# Fitting a nanobody to a NifU family protein

A tyrosine on one of the target's helices offers a binder both an aromatic ring to lean on and a hydroxyl for hydrogen bonding. Nearby lie hydrophobic side chains, acidic residues and a pair of cysteines. The target is a NifU family protein from Erysipelotrichaceae, possibly a single domain of it, and the binder is a nanobody.

Target sequence: MNEKKVEKVLDKIRPYIQRDGGDVTLDHLQDDIAYVRFHGACVGCMSLDATFYGGIRDLLLEELPQLRDVRIISDNMY

Starting nanobody: QVQLQESGGGLVQAGGSLRLSCAASGNIVKDNAVGWYRQAPGKEREFVASIFGFGGRNYADSVKGRFTISRDNAKNTVYLQMNSLKPEDTAVYYCAVARRILGFSARSADYWGQGTQVTVSS

Computed backbone of the complex, before any changes:
Amino acid sequence: MNEKKVEKVLDKIRPYIQRDGGDVTLDHLQDDIAYVRFHGACVGCMSLDATFYGGIRDLLLEELPQLRDVRIISDNMY
Amino acid sequence: QVQLQESGGGLVQAGGSLRLSCAASGNIVKDNAVGWYRQAPGKEREFVASIFGFGGRNYADSVKGRFTISRDNAKNTVYLQMNSLKPEDTAVYYCAVARRILGFSARSADYWGQGTQVTVSS
């Protein structure tokens, strides 16, 4: 599993997050676990609903079946 | 001005299947968050499933493996395929749409349908 494949899937998601005032990046890969970071001072960035995180995780795991897991890291500037 | 119409509810025996549809007026399925919620008598409305504009899906633990959410963007319609139905699934099922996908929840939904009754008999 390489980071370019993960970034390609994230490109499908990123415009929706940017529309709402945030951003998403791949922080790193380790042991086939993708660590995904959310950025922005958007309302609710630190309080994102678990269903939204589950949606991100679902898409990544479906498109990249070699991934073992997806873990979400929030970047809060407050 | 956006209207949501649920359909496909009814009476079914335990173990059976139903497919719910949520037809939206206008082009709001592709780019937004769409979810199914349900409310049984005397209970609070609870999350069932959601599909986001980017294609990701999520399910409540109680329905995972039995229910499948899907969409047809050309028809502005979202579906809930419900298999292996149990009496505990008896509820009014509501479709909801939110234009903002960050923080989608029952509190943040912009539009709700009228609901469709699902009754699962033992």

All structures and binding outcomes here are model predictions, so experiments could tell a different story. Numbering runs sequentially along each chain, without an antibody scheme. Target residues are always marked as such, and all others belong to the binder.

Initially, CDR2 lies against the target's helices, with F54 beside that tyrosine, target Y16. CDR1 and CDR3 reach target R19, and CDR3 also meets target D20. Each variant is compared with the parent sequence, the best design so far, and succeeds it only if predicted to bind better.

## G53Y and L102V

Are G53Y and L102V likely to harm binding? Yes, the prediction is worse, with no reliable pose. In the parent sequence, G53 in CDR2 makes a backbone hydrogen bond to target Y16, while L102 in CDR3 rests on target D20 and F52. Tyrosine may crowd the first spot, or valine may underfill the second.

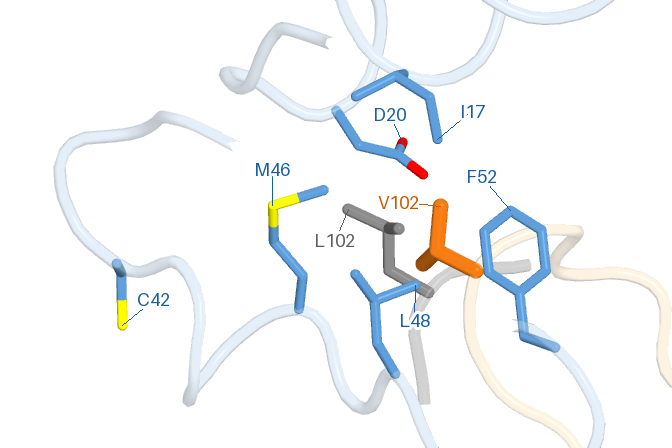
L102V near target D20 and F52, with the old side chain gray, the new one orange and target residues blue. These views use one predicted model apiece and draw its polar contacts as dashes; the text goes by what most predictions agree on, which may be fewer bonds.

## D31F, F52I, F54P and N58Y

Do these replacements leave binding unchanged? No, predicted binding drops sharply, and the pose is uncertain. The parent's F52 covers target T51, F52 and G55, and its F54 lies against target I13, Y16 and I56. Losing both rings plausibly strips the hydrophobic core, although the other replacements may contribute.

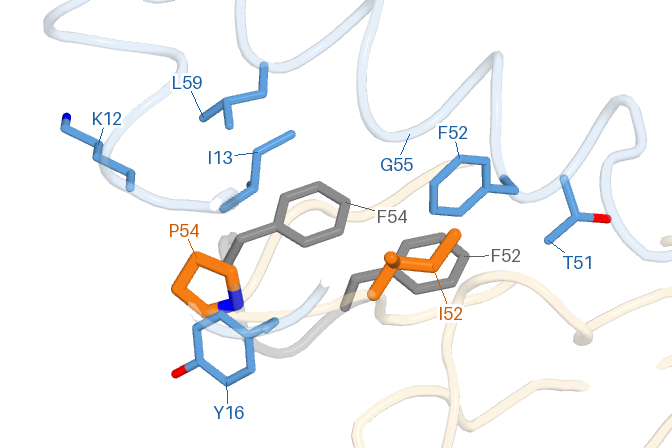
F54P and F52I near target I13, Y16, T51 and F52.

## G53A and R57K

Keep or toss G53A with R57K? Either, since predicted binding is about the same, so the parent sequence stays. A53 trades the backbone hydrogen bond for packing against target Y16. K57 in CDR2 retains a backbone bond to target D58 but lacks arginine's salt bridges to target D58 and E62, suggesting that those bridges are dispensable.

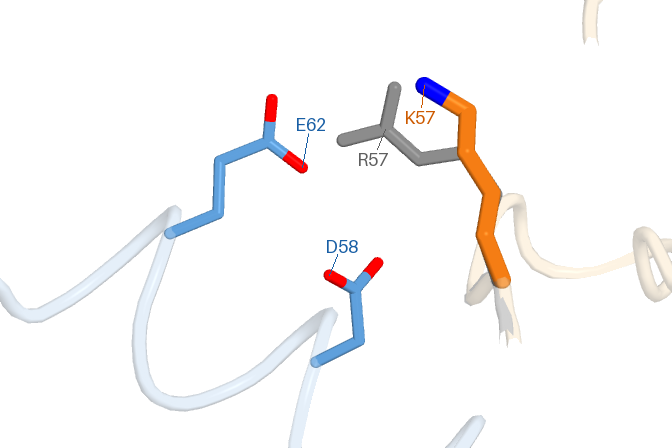
R57K beside target D58 and E62.

## G53Q and R100E

What is the predicted effect of G53Q with R100E? Negative. No dependable pose emerges. R100 in CDR3 only grazes target D20 and C42, but glutamate there could repel the aspartate. Glutamine also adds bulk where G53 approaches target Y16.

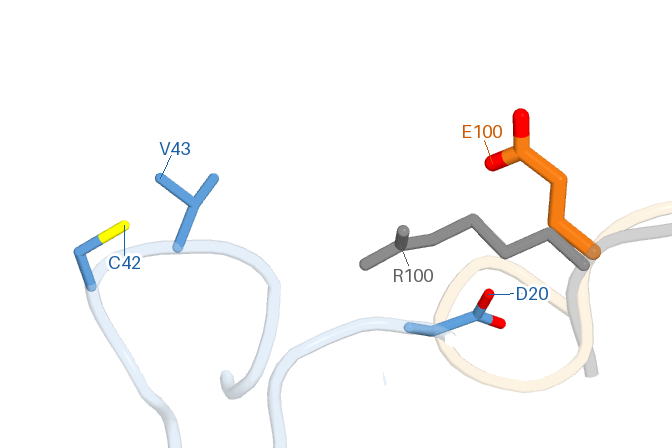
R100E near target D20, C42 and V43.

## G53A, F54E, R57V and I101L

How does this variant fare against the parent sequence? Far worse in the prediction, with its placement unresolved. F54E puts a charge where a ring meets hydrophobic target residues, a likely cost. R57V also removes a positive charge near target D58, and I101L reshapes a CDR3 side chain that lies on target Y16 and F52.

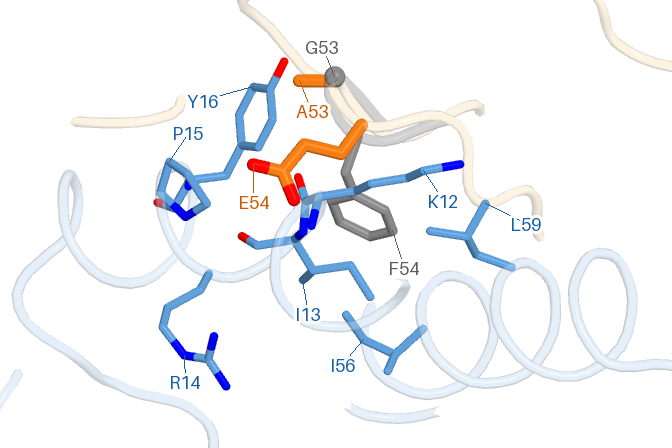
F54E and G53A, laid onto the parent's pose, near target I13, Y16 and I56.

## D31F and G53A

Are D31F and G53A likely to harm binding? No, they are predicted to be roughly neutral, and neither is carried forward. A53 again touches target Y16. Positions 31 and 99 lose their backbone bonds to target R19, but N32 gains a hydrogen bond to it, which may compensate.

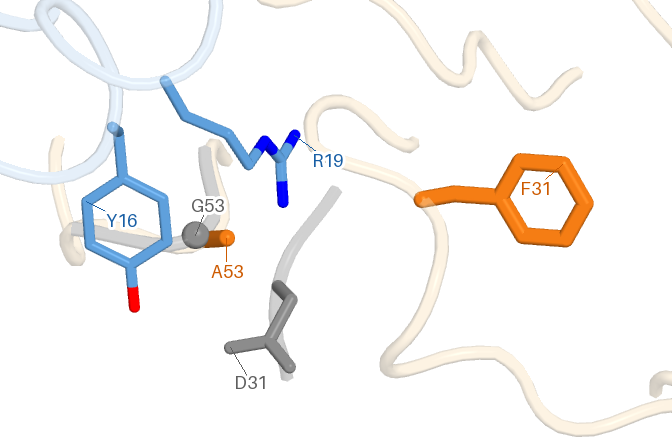
G53A and D31F beside target Y16 and R19.

## F54S, G56I, R100K and I101V

Does this set leave binding unchanged? No, computed binding falls steeply, and no pose is trustworthy. Serine and valine shrink two side chains that cover target Y16. Isoleucine, meanwhile, may not fit where G56 in CDR2 skims target G55, D58 and L59. The milder R100K cannot be judged separately.

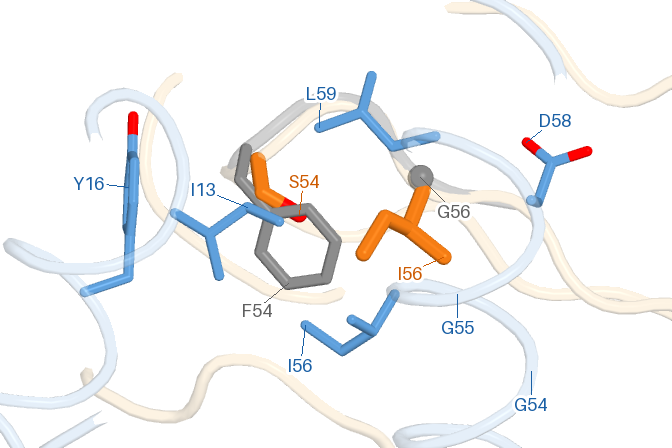
F54S and G56I, laid onto the parent's pose, near target Y16, G55 and L59.

## N32K and G56A

Keep or toss N32K with G56A? Toss, as predicted binding worsens and the pose becomes doubtful. Both original residues touch the target only lightly, so lost contacts explain little. Lysine in CDR1 may repel target R19, or position 56 may need glycine's small size and flexibility.

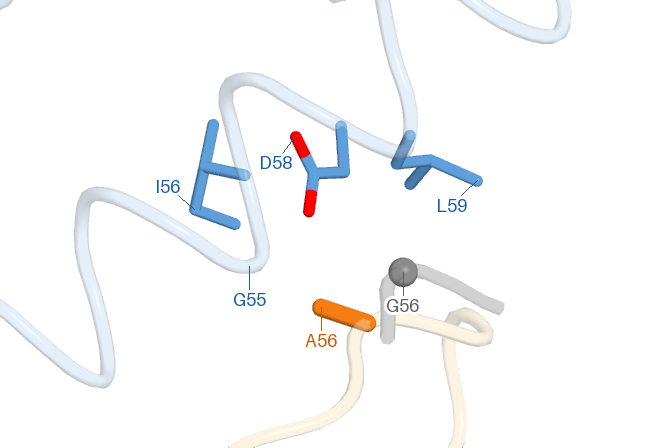
G56A beside target G55, D58 and L59.

## F54L, R99Q, R100H and F104Q

What is the predicted effect of these replacements? Strongly negative, with no settled pose. Leucine remains hydrophobic but may not match the flat ring of F54 against target Y16. The accompanying CDR3 changes, near target R19, D20 and D49, prevent assigning blame to it alone.

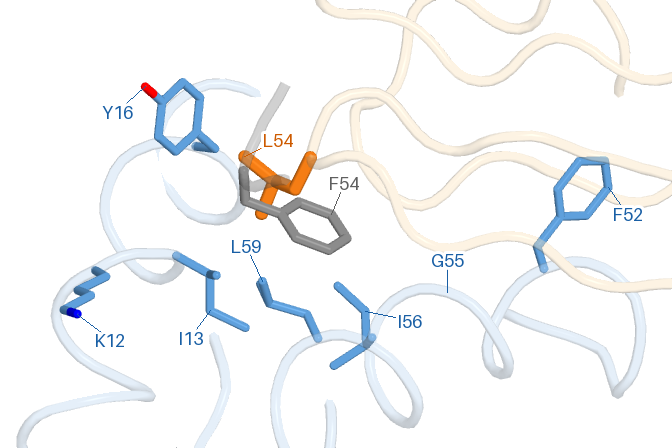
F54L among target I13, Y16, F52 and I56.

## D31F and R99L

How does the variant with D31F and R99L compare? It fares better in the prediction and becomes the parent sequence. F31 in CDR1 keeps the backbone bond to target R19, and K30 gains one to target Y16. L99 in CDR3 gives up its backbone bond and merely brushes target R19. Removing a positive charge beside that arginine may help, though the replacements act together here.

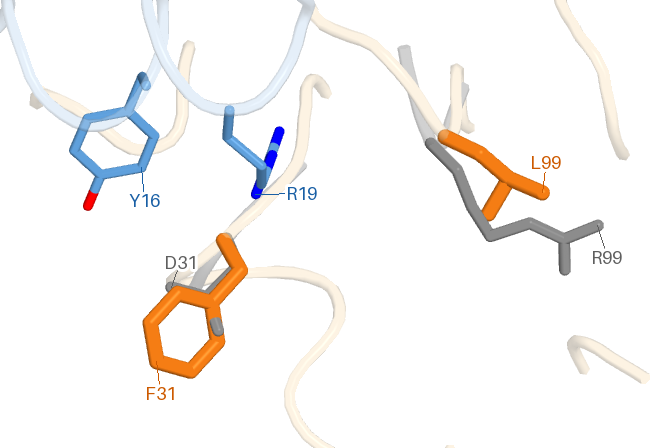
D31F and R99L near target Y16 and R19.

## G53T, R57S, L99M and R100F

Is this set likely to harm binding? Yes, severely, according to the model, which finds no convincing pose. In the current parent sequence, R100 forms a salt bridge with target D20 and a hydrogen bond to its backbone. Phenylalanine's side chain can do neither. Branched threonine may also crowd target Y16, and serine gives up the charge near target D58.

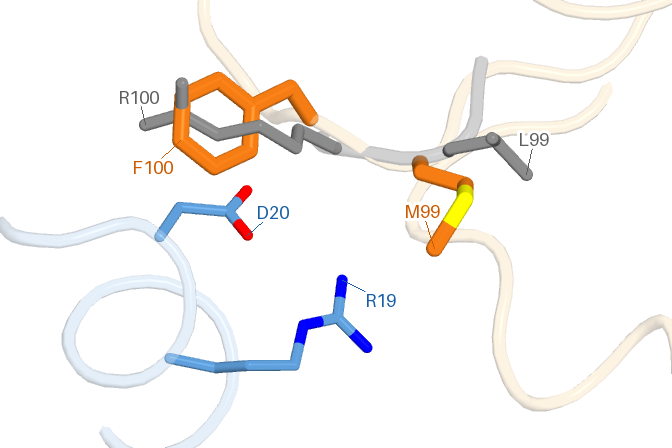
R100F and L99M, laid onto the parent's pose, near target R19 and D20.

## N32H, F52D, R100Y and L102F

Do these replacements leave binding unchanged? No, predicted binding is much weaker, and the arrangement is unclear. F52D swaps a ring for a carboxylate against target F52, where burying a charge is probably costly. R100Y removes the salt bridge to target D20. Any effect of N32H or L102F is obscured.

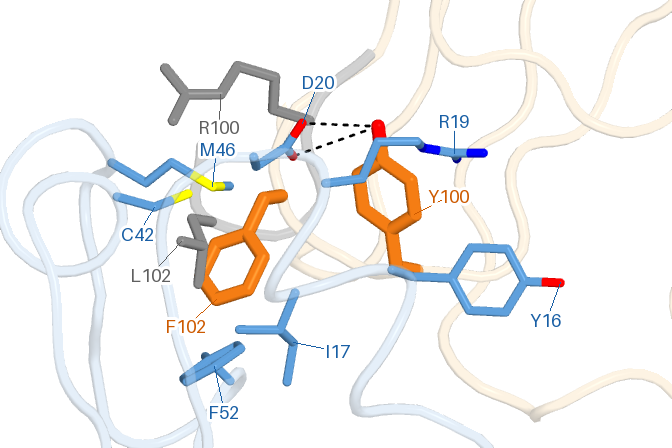
L102F and R100Y near target I17, D20 and F52.

## R57K, N58Y, L102F and S105T

Keep or toss this set? Keep, because predicted binding improves, making this the new parent sequence. Like leucine, F102 touches target D20 and F52, but it reaches target I17, C42 and M46 in place of L48. Y58 in CDR2 extends from target T51 to A50 and G54, and F104 gains a backbone bond to target T51.

K57 gives up the salt bridges, while T105 in CDR3 stays against target D49. The broader coverage by the new rings is a plausible source of the gain.

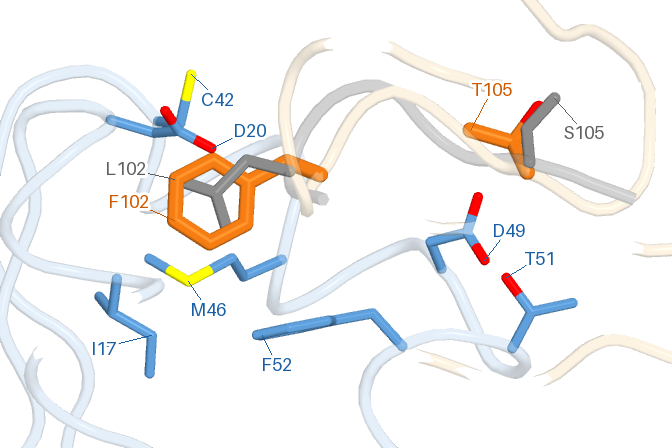
L102F and S105T near target I17, C42, M46, D49 and F52.

## F52T, F54M, Y58L and F102H

What is the expected effect of these replacements? Strongly negative, and the model cannot place the binder with confidence. Each removes a phenylalanine or tyrosine from a patch that stretches from target Y16 across F52 to C42. Smaller, more flexible or more polar side chains probably cover it less well.

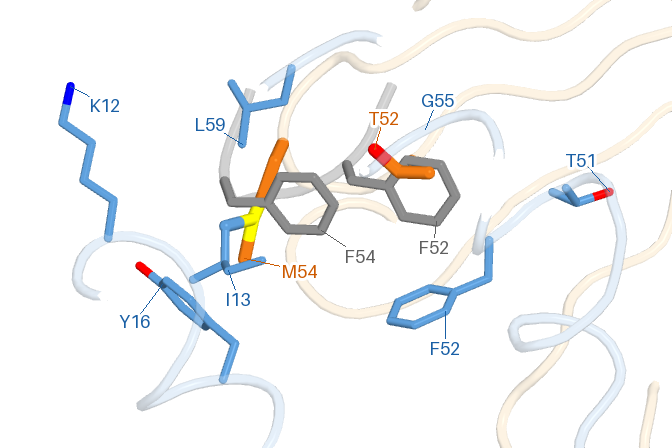
F54M and F52T near target Y16, T51, F52 and G55.

## S50N and G103K

How does the variant with S50N and G103K fare? Better, by prediction, so both enter the parent sequence. N50 in CDR2 only grazes target T51, as serine does. K103 in CDR3 lies against target C45, where glycine has no stable contact. R100 regains its bond to the backbone of target D20 and F102 reaches target A41, although Y58 leaves target A50. The benefit may come from better seating of CDR3.

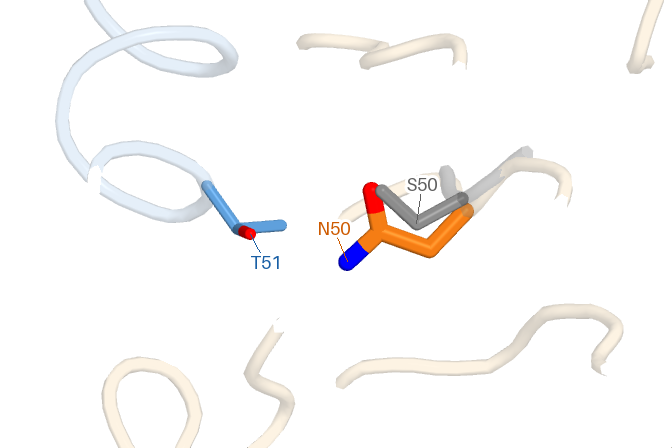
S50N beside target T51.

## K57Y and Y58R

Are K57Y and Y58R likely to harm binding? Yes, the predicted loss is large. Y57 gains a hydrogen bond to target E62 but loses the backbone bond to target D58. R58 touches target A50 and G54 but not T51. CDR3 also loses contacts with target I17, A41 and the D20 backbone, suggesting that the disturbance spreads beyond CDR2.

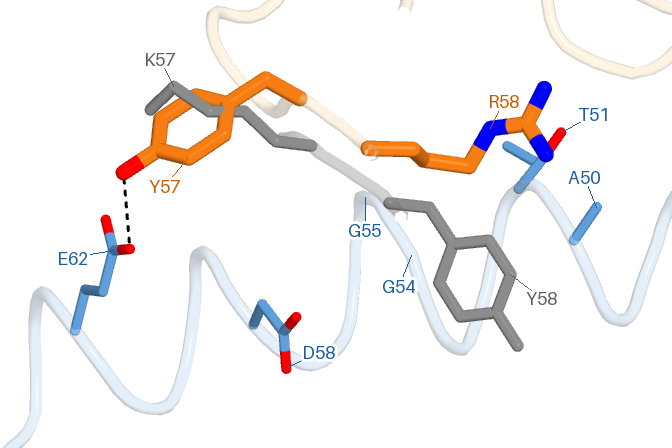
Y58R and K57Y near target T51, G54, D58 and E62.

## G53I and L99I

Do G53I and L99I leave binding unchanged? No, modelled binding declines greatly. I53 presses against target Y16 in place of the backbone bond, while I99 still only brushes target R19. The bonds from F31 to target R19 and from R100 to target D20 disappear. Isoleucine at 53 may wedge the surfaces apart where the smaller alanine fits.

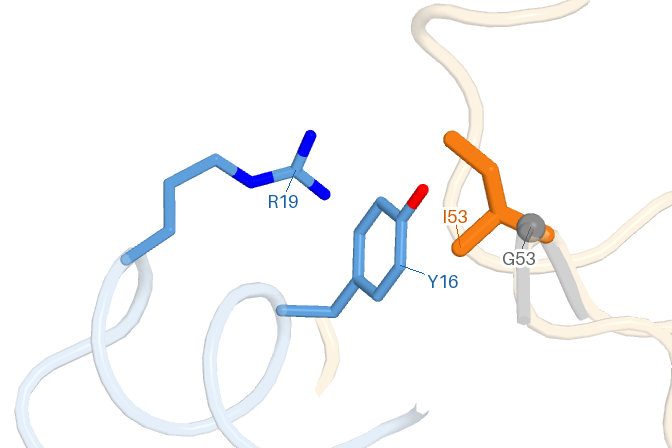
G53I near target Y16 and R19.

## K57Y and R100Y

Keep or toss K57Y with R100Y? Toss, since predicted binding is far worse. Y57 loses the backbone bond to target D58, and Y100 rests on target D20 without hydrogen bonding. F31 and K103 also let go of target R19 and C45. Extra packing by F54 and F102 apparently cannot make up for these losses.

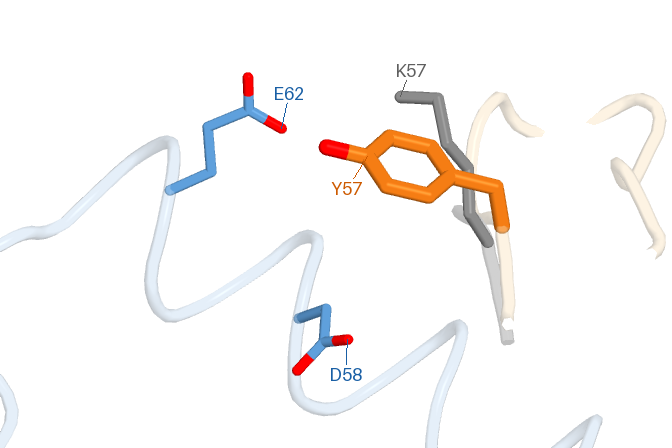
K57Y beside target D58 and E62.

## What this target wants

The best design carries D31F, S50N, R57K, N58Y, R99L, L102F, G103K and S105T. It is predicted to bind far better than the starting nanobody, with a confidently modelled interface.

Final sequence: QVQLQESGGGLVQAGGSLRLSCAASGNIVKFNAVGWYRQAPGKEREFVANIFGFGGKYYADSVKGRFTISRDNAKNTVYLQMNSLKPEDTAVYYCAVALRIFKFTARSADYWGQGTQVTVSS

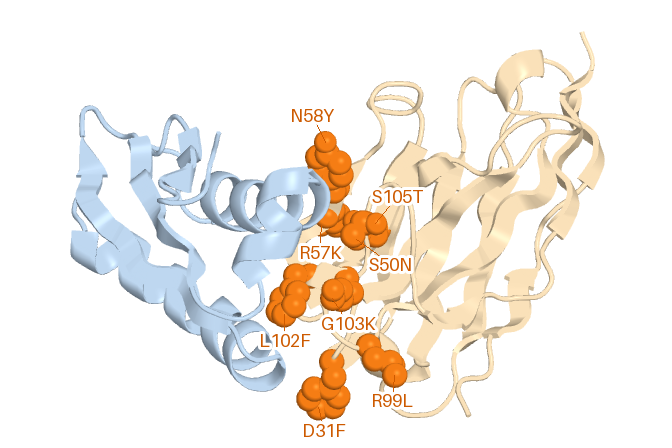
The final complex, with the target pale blue, the binder pale orange and side chains that differ from the start as orange spheres.

The predictions favor a broad hydrophobic, largely aromatic surface. F52, F54 and I101 cover the region around target Y16 and F52, while Y58 and framework F47 meet target T51. F102 and K103 extend the interface to the target's cysteines.

Around this core, they favor backbone hydrogen bonds from K30 and G53 to target Y16, F31 to target R19, K57 to target D58, and I101 to target D20. Arginine suits position 100 beside target D20, and either lysine or arginine suits position 57 near the acidic helix. Glycine or alanine fits at 53, and glycine is the safer choice at 56.

Because every variant combines replacements, these single-position preferences are inferences. The predictions argue against losing the rings at 52 and 54, placing acids in the core, adding bulk at 53, and exchanging the positive side chains at 57 and 100 for aromatic ones.